Scientist: The target is a transthyretin-like family protein from Caenorhabditis brenneri: MSPLTCSLTIFLFLFAVNAQYTYFDVSGVLICPFNAPYREVRLMEIDSWPSKNEPVSDWVASTSLRPPHKFHVKGKQFDDPGSEFEMELWIRHNCTDRGNTMELHYDMGDFKIASSEDITYTKIYEIDIYNKGEED
The starting nanobody, numbered sequentially along the chain shown, is: QVQLVESGGGLVQAGGSLRLSCAASGFTVSEYSMYWYRQAPGKEREWVAAIYALTGDTEYADSVKGRFTISRDNAKNTVYLQMNSLKPEDTAVYYCYVALGGHYWGQGTQVTVSA

This is the structural model for those sequences.
């Protein structure tokens, strides 16, 4: 008696969903009257409740230790097209009279989410950070 | 307490290789972006390389790109700088750095590259 074997051939129709990324290349100068304040920046995507804000980059320390206090941060984000990313540049620093650490959330505005092809937004900002932000 | 201790420096001929180590304590290296800087005599301290916590991506100063590699060993809580094709211009004290709401530096390790 030979056993009947049923071979189920599954036809997977793989529809390649092309994930189109929105890229951010953000640079500029953080304005501070002190020579060598602590500074880090991070790109953030801001969401309304119940969604959480999402990091779009790592925290990146400035490569220039003295004035001008340059920064450069890159990131990418994906979401379904038809809306916008609300973006902020988050800035941790101790450019304060008391020497305490503050976090400043700089509003970058809204950016169209990539749809049919990748998009790169190149932004350059000059941001005064002296005594600005919220204490952690 | 945050502490960074560099090692692996020394004297090497041009074209040679060295691997620097940065042993960290008081924090977990995988949770923070980590950096190498260097300072040649009479010059300002300059950035050399970074390894980023979230992405694991690396970035290099133009002067070392293609020759130096930053990496980490999370089990040893240690960051490395592999330096290949060394040039006399690479002679400096090399510092490990982390930003934890302030500047945290190691004491540095001397690298000397002879012609």
């Amino acid at each position: 008696m030979s056993p009947l074997t049923c071979s189920l051939t599954i036809f997977l129709f793989l529809f390649a969903v092309n994930a189109q990324y929105t890229y951010f290349d953000v640079s500029g100068v953080l304005i501070c009257p002190f020579n060598a304040p602590y500074r880090e920046v991070r790109l953030m995507e801001i969401d309304s409740w119940p969604s959480k804000n999402e990091p779009v980059s790592d925290w990146v320390a400035s490569t220039s230790l003295r004035p001008p206090h340059k920064f450069h941060v890159k990131g990418k984000q994906f979401d379904d097209p038809g809306s916008e990313f609300e973006m902020e540049l988050w800035i941790r620093h101790n450019c304060t009279d008391r020497g305490n650490t503050m976090e400043l959330h700089y509003d970058m505005g809204d950016f169209k989410i990539a749809s049919s092809e990748d998009i790169t937004y190149t932004k350059i900002y000059e941001i005064d950070i002296y005594n600005k932000g919220e204490e952690d | 307490q945050v502490q960074l201790v560099e090692s692996g420096g020394g004297l090497v001929q041009a074209g040679g290789s060295l691997r620097l180590s940065c042993a960290a304590s008081g924090f977990t290296v995988s949770e923070y972006s980590m950096y190498w800087y260097r300072q040649a005599p009479g010059k300002e301290r300059e950035w050399v390389a970074a390894i980023y916590a979230l992405t694991g991506d690396t970035e290099y100063a133009d002067s070392v790109k293609g020759r130096f590699t930053i990496s980490r060993d999370n089990a040893k809580n240690t960051v490395y700088l592999q330096m290949n094709s060394l040039k006399p211009e690479d002679t400096a004290v090399y510092y490990c750095y982390v930003a934890l709401g302030g500047h945290y530096w190691g004491q540095g390790t001397q690298v000397t590259v002879s012609a």
Structures and outcomes alike are computed, the binding labels coming from scores on predicted interfaces, not from measurements.

Scientist: The first variant carries S33Y and G101L. What do the old residues do, and how does it fare?

Colleague: Ser33, in CDR1, uses its side chain to hydrogen-bond the backbone of the target's Trp59. Gly101, in CDR3, makes a backbone hydrogen bond to the target's Thr101. With both replaced, the variant ranks far worse than the working design, which stays as it was. The prediction no longer settles on a placement, so there are no new contacts to read. Both replacements put a much larger side chain where a small residue sat, and crowding is a plausible reason, though the pair can't be separated.

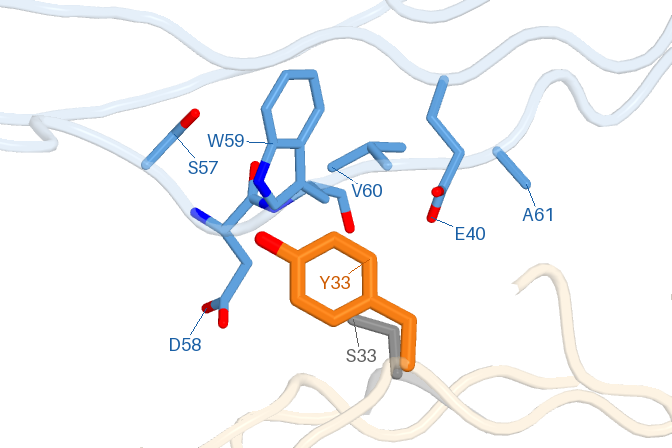
Close-up of S33Y laid onto the earlier design's pose, with the old side chain gray, the new one orange and target residues including Trp59 and Ala61 blue. These views use one predicted model apiece and draw its polar contacts as dashes; the text goes by what most predictions agree on, which may be fewer bonds.

Scientist: Next come S33Q, Y35F and L54V together. Ser33 we've covered; what about the other two?

Colleague: Tyr35, also in CDR1, rests against the target's Ala61 and hydrogen-bonds its backbone through the side chain. Leu54, in CDR2, sits against Pro55 and makes a backbone hydrogen bond to Asp58. This variant is far inferior by the score, and the working design is kept. Again the model offers no dependable pose. Y35F removes the hydroxyl that the tyrosine needs for its hydrogen bond, which may contribute, but three changes at once leave the blame shared.

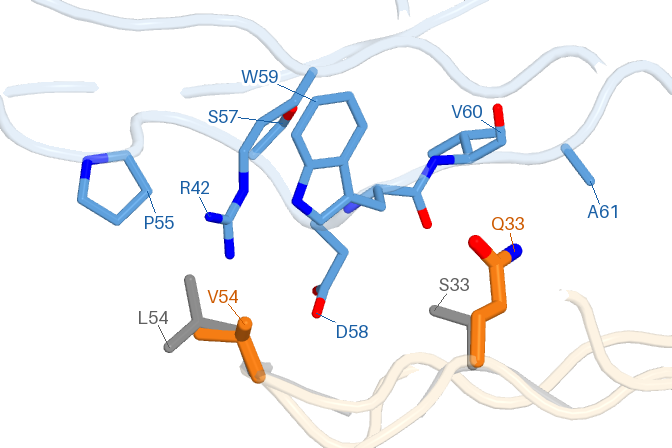
Close-up of S33Q and L54V laid onto the earlier design's pose, near target residues Pro55, Asp58 and Trp59.

Scientist: Now two CDR3 replacements, A99L and H103R.

Colleague: Ala99 lies against the target's Tyr38 and Glu40. His103 also rests on Tyr38, and its side chain hydrogen-bonds the backbone of Ala36. The variant is predicted to bind far more weakly, so neither replacement is carried forward. With the binding position lost from the prediction, the cause has to be guessed. Leucine is bulkier than alanine, and arginine is longer than histidine and firmly charged; either could disturb a close fit around Tyr38.

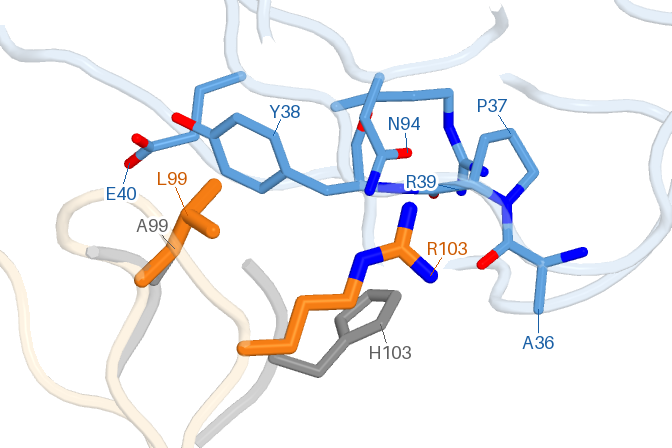
Close-up of H103R and A99L laid onto the earlier design's pose, near target residues Ala36, Tyr38 and Glu40.

Scientist: A99L returns, this time with T55V. What does Thr55 contribute?

Colleague: Thr55, in CDR2, holds the target's Asp58 twice, with one hydrogen bond from its backbone and one from its side chain. The outcome is a far worse rank, and the working design is unchanged. No reliable arrangement survives to show what Val55 or Leu99 would touch. Valine has no hydroxyl to offer the charged Asp58, so a lost hydrogen bond is one likely factor, with the bulk of Leu99 another.

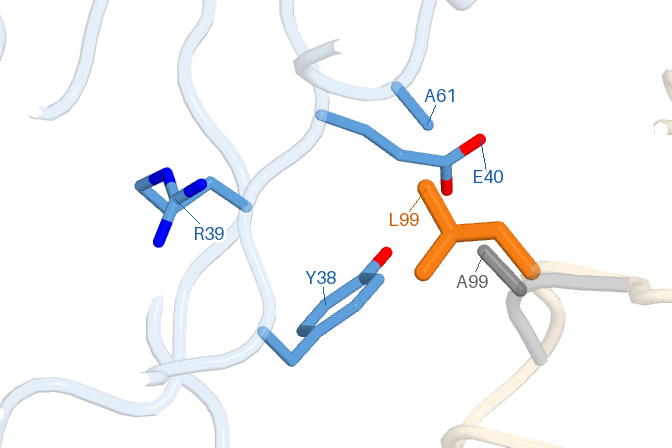
Close-up of A99L laid onto the earlier design's pose, near target residues Tyr38, Glu40 and Ala61.

Scientist: And S33T, L54H and G101M? Threonine at least keeps serine's hydroxyl.

Colleague: It does, and the old contacts are the ones already described: Ser33 to Trp59, Leu54 to Pro55 and Asp58, Gly101 to Thr101. Even so, this variant is predicted to weaken binding by a large margin, and the working design stands. The pose is too uncertain to assign contacts. If Thr33 is part of the problem, its added size would explain it better than a missing hydroxyl. L54H and G101M are equally open to suspicion.

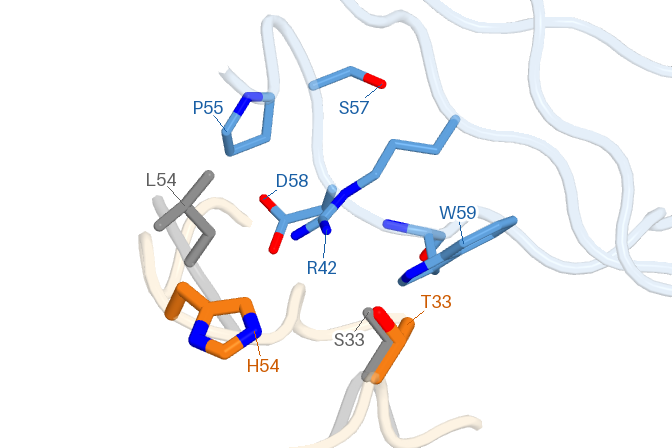
Close-up of L54H and S33T laid onto the earlier design's pose, near target residues Pro55, Asp58 and Trp59.

Scientist: The next variant pairs A99P with G102A, both in CDR3.

Colleague: Ala99 lies on Tyr38 and Glu40, as before, while Gly102 only grazes Tyr38. This one ranks better, so Pro99 and Ala102 both enter the working design. The listed contacts are the same as before: Pro99 covers Tyr38 and Glu40, and Ala102 still just brushes Tyr38. The contacts therefore don't explain the gain. One inference is that proline and alanine, both less flexible than the residues they replace, hold the loop more firmly in shape. Which of them matters more is unknown.

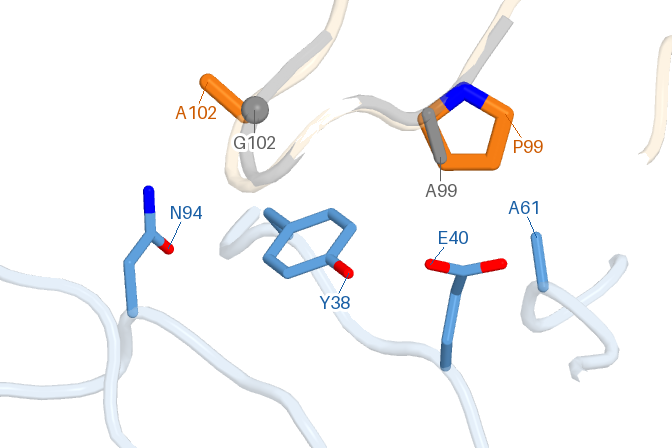
Close-up of A99P and G102A, near target residues Tyr38, Glu40, Ala61 and Asn94.

Scientist: On that updated design, S33Y comes back with T55S and L100V.

Colleague: Ser33 and Thr55 have their hydrogen bonds to Trp59 and Asp58, and Leu100, in CDR3, has only slight contact with Tyr38. The variant is far inferior by the score; Pro99 and Ala102 stay, and nothing new is added. The model gives no trustworthy placement. Since T55S preserves a hydroxyl and Leu100 contributes little contact, the large Tyr33 is the likelier culprit, but that remains an inference.

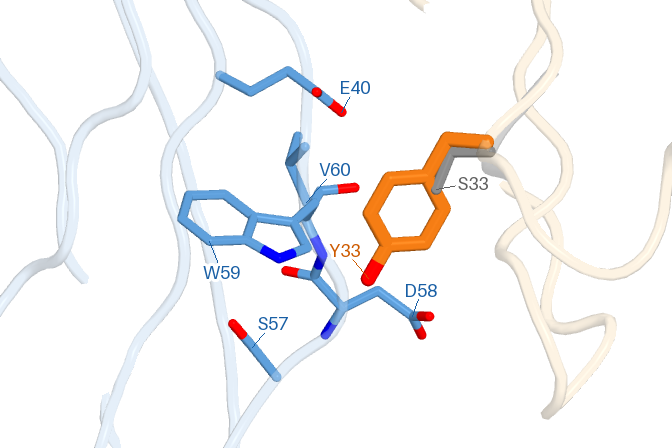
Close-up of S33Y laid onto the earlier design's pose, near target residues Asp58, Trp59 and Val60.

Scientist: What about Y97Q, P99L and A102Y?

Colleague: All three old residues are in CDR3. Tyr97 skims the target's Tyr38 and Ala61, Pro99 rests on Tyr38 and Glu40, and Ala102 lightly meets Tyr38. Together the replacements are predicted to bind far more weakly, and the working design holds. No new contacts can be read with confidence. Y97Q swaps an aromatic ring for a polar chain, while the other two add bulk; any of these could upset the loop.

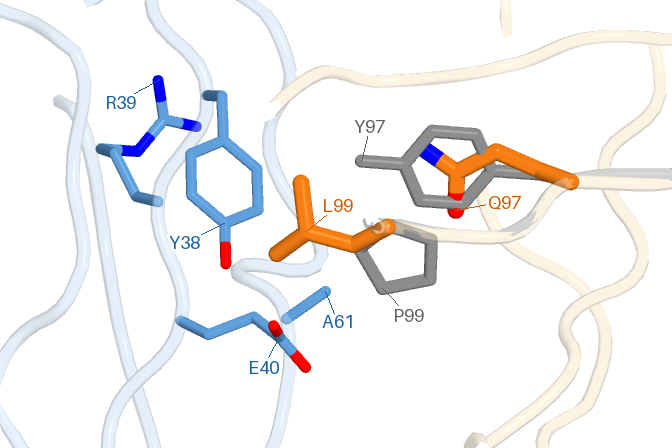
Close-up of P99L and Y97Q laid onto the earlier design's pose, near target residues Tyr38, Glu40 and Ala61.

Scientist: Then Y52F with G101A, a small change at each position.

Colleague: Tyr52, in CDR2, sits against the target's Asp58 and Val60, and Gly101 has its backbone hydrogen bond to Thr101. Small or not, the pair ranks far worse, and the working design is retained. The predicted complex loses its definition. Glycine is the most flexible residue, and even alanine restricts it, so G101A may cost the loop a shape it needs. This variant alone can't clear Y52F.

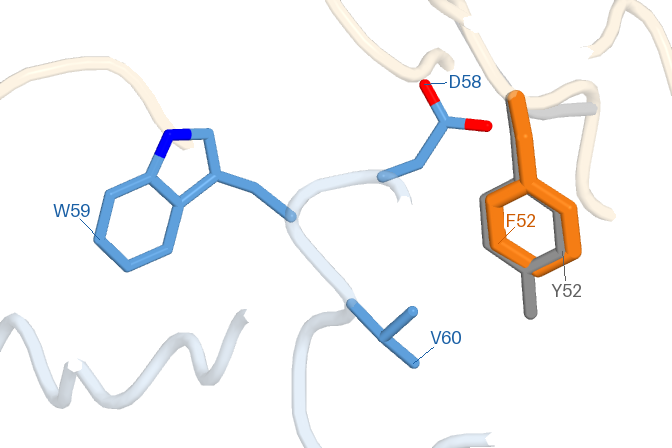
Close-up of Y52F, near target residues Asp58, Trp59 and Val60.

Scientist: Y97F and A102Y come next, so position 97 keeps its ring.

Colleague: The old Tyr97 skims Tyr38 and Ala61, and Ala102 grazes Tyr38. This variant ranks worse, though not drastically, and is not adopted. Here the pose survives. Phe97 still touches Ala61 lightly but not Tyr38, and Tyr102 reaches slightly toward Asn94 as well as Tyr38. Meanwhile His103 loses its side-chain hydrogen bonds to the backbones of Ala36 and Tyr38. That loss probably outweighs the faint new contact, whichever replacement causes it.

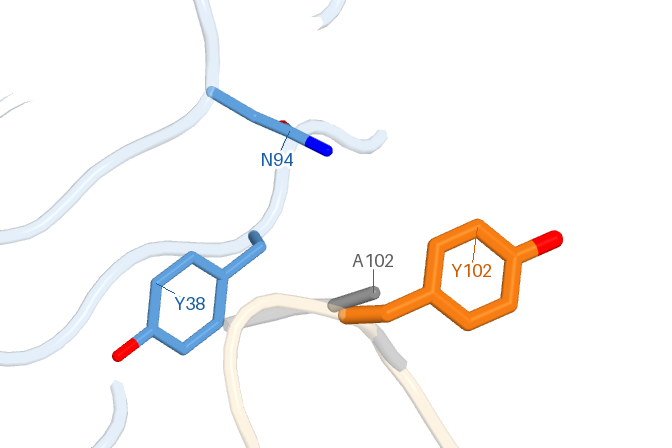
Close-up of A102Y, near target residues Tyr38 and Asn94.

Scientist: Y97F again, now with Y35F.

Colleague: Tyr35 packs against Ala61 and hydrogen-bonds its backbone, while Tyr97 makes only light contact. The pair is predicted to weaken binding severely, leaving the working design in place. There is no firm pose. Y97F kept one in the previous variant, so suspicion falls on Y35F, which gives up the hydroxyl behind the Ala61 hydrogen bond.

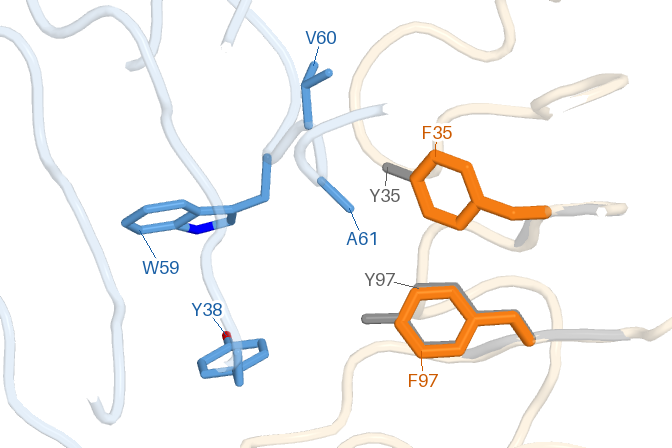
Close-up of Y35F and Y97F laid onto the earlier design's pose, near target residues Tyr38, Trp59 and Ala61.

Scientist: How does S33L with Y97I do?

Colleague: Ser33 is the residue hydrogen-bonded to Trp59's backbone, and Tyr97 the one skimming Tyr38 and Ala61. The result is far inferior by the score, with no change to the working design. The interface can't be placed with any confidence. Leu33 is larger and cannot make serine's hydrogen bond, and Ile97 lacks the aromatic ring; the two effects are not isolated.

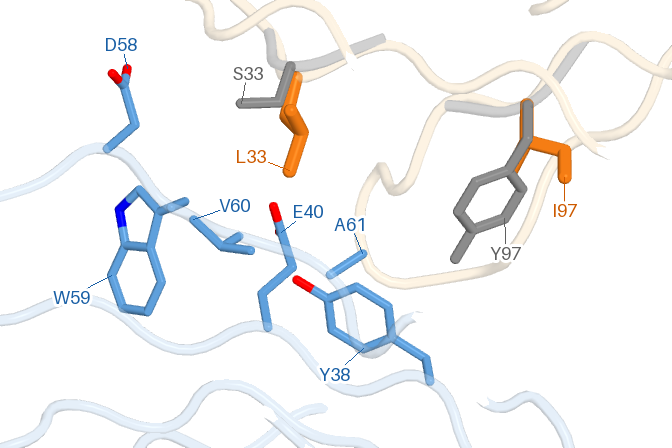
Close-up of S33L and Y97I laid onto the earlier design's pose, near target residues Tyr38, Trp59 and Ala61.

Scientist: Now three replacements in CDR2: A53E, L54Y and G56L.

Colleague: Ala53 makes a backbone hydrogen bond to Asp58. Leu54 does the same and also packs on Pro55 and Asp58. Gly56 has no steady contact. The variant is superior by the score, and Glu53, Tyr54 and Leu56 all join the working design. Glu53 forms a salt bridge with the target's Arg42 and a side-chain hydrogen bond to Trp59's backbone, though its negative charge also lies near Asp58. Tyr54 keeps leucine's contacts, Leu56 touches Asp58 lightly, and Thr55 now packs on Asp58. The opposite charges of Glu53 and Arg42 are the likeliest source of the gain, but the three arrive together.

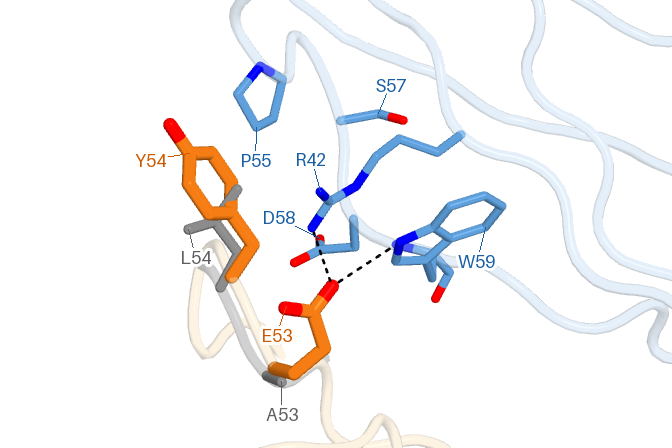
Close-up of L54Y and A53E, near target residues Arg42, Pro55, Asp58 and Trp59.

Scientist: With those in place, try Y52R and L100N.

Colleague: Tyr52 lies against Asp58 and Val60, and Leu100 has its slight touch on Tyr38. The variant ranks far worse, and both replacements are dropped. The model finds no stable answer for the complex. An arginine might have been expected to suit Asp58, but it gives up the aromatic surface beside Val60. Asn100, polar where leucine was greasy, may also matter.

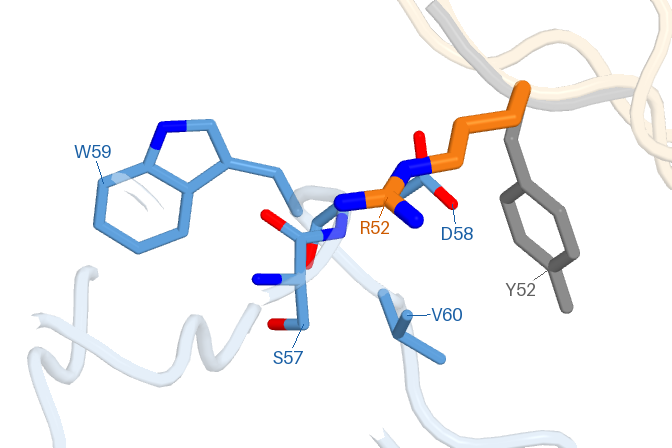
Close-up of Y52R laid onto the earlier design's pose, near target residues Asp58, Trp59 and Val60.

Scientist: Y52F reappears, this time beside A102V.

Colleague: Tyr52 has those same contacts, and Ala102 skims Tyr38 and Asn94. The pair is predicted to bind more weakly, so the working design continues unchanged. Yet Phe52 still packs on Asp58 and Val60, and Val102 grazes the same two residues as alanine did. The contacts don't account for the drop. They do show that Y52F can keep its place, which shifts suspicion for the earlier collapse toward G101A.

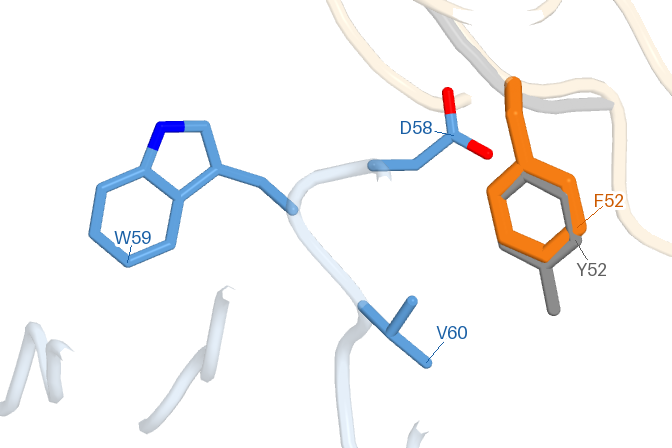
Close-up of Y52F, near target residues Asp58, Trp59 and Val60.

Scientist: And Y52A, P99L and G101N?

Colleague: The old residues cover Asp58 and Val60, cover Tyr38 and Glu40, and hydrogen-bond Thr101, in that order. The variant is far inferior by the score and is set aside. Once more the predicted pose dissolves. Y52A strips away an aromatic side chain, while the other two add bulk in CDR3; the share of each is unknown.

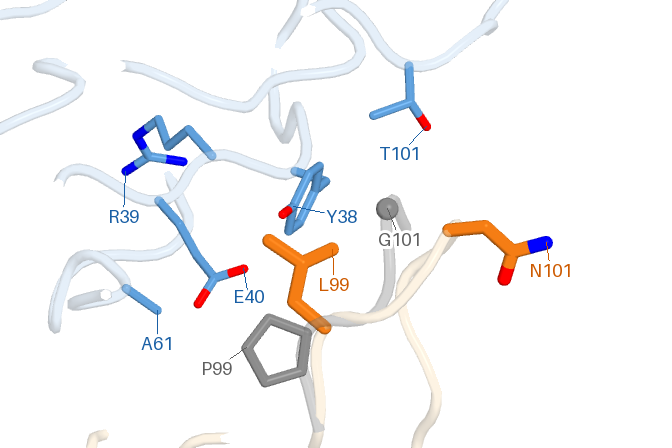
Close-up of P99L and G101N laid onto the earlier design's pose, near target residues Tyr38, Glu40 and Thr101.

Scientist: What happens with E53S and P99A?

Colleague: Glu53 holds Arg42 and Trp59's backbone, with Asp58's like charge nearby, and Pro99 packs on Tyr38 and Glu40. This variant ranks worse, and the working design keeps both old residues. Ser53 makes only a backbone hydrogen bond to Asp58, Ala99 still covers Tyr38 and Glu40, and His103 loses its hydrogen bond to Tyr38's backbone. Losing the salt bridge is a likely reason, though P99A may contribute.

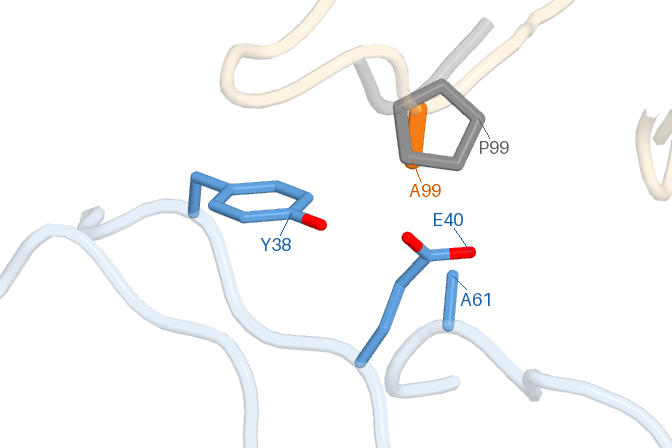
Close-up of P99A, near target residues Tyr38, Glu40 and Ala61.

Scientist: So which design stands as the overall best?

Colleague: The one carrying A53E, L54Y, G56L, A99P and G102A. It ranks better than the start, and its predicted interface is moderately confident. Its sequence is: QVQLVESGGGLVQAGGSLRLSCAASGFTVSEYSMYWYRQAPGKEREWVAAIYEYTLDTEYADSVKGRFTISRDNAKNTVYLQMNSLKPEDTAVYYCYVPLGAHYWGQGTQVTVSA

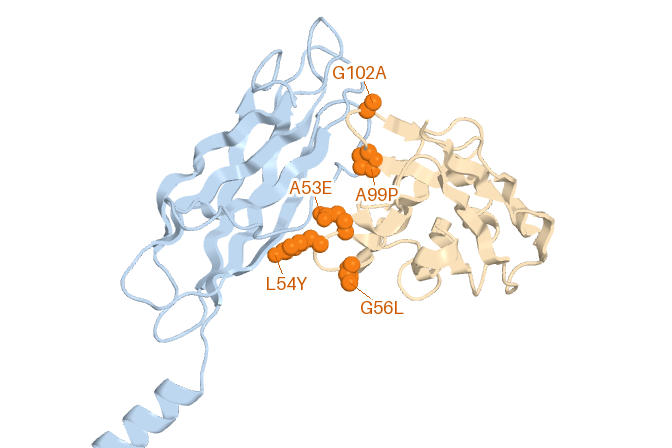
The whole final complex, with the target pale blue, the binder pale orange and the side chains that differ from the start shown as orange spheres.

Scientist: What, then, does this target want from a binder?

Colleague: In CDR1, the predictions favor a small serine at 33, facing Trp59, and a tyrosine at 35, whose hydroxyl serves Ala61's backbone. Every variant altering either one fares far worse, though always with other replacements.

In CDR2, they favor an aromatic residue at 52 against Asp58 and Val60, an acid at 53 to pair with Arg42, tyrosine at 54 over Pro55 and Asp58, and threonine at 55 to hydrogen-bond Asp58. The evidence for 53 and 54 comes from grouped changes.

In CDR3, they favor compact proline at 99, glycine at 101 and histidine at 103, with alanine at 102 and tyrosine at 97. Leucine at 99 and anything larger than glycine at 101 appear only in variants that fare far worse. Bulk at 102 also accompanies losses, but never alone.

The framework contributes too: Glu44 pairs with Arg66, Tyr37, Arg45 and Trp105 pack on Leu65, and Trp47 packs on Thr63. None of these is varied, so their importance is inferred from contacts only. The broad advice is to match the target's charges, keep the aromatic and hydrogen-bonding side chains, and avoid adding bulk at 33, 99 and 101.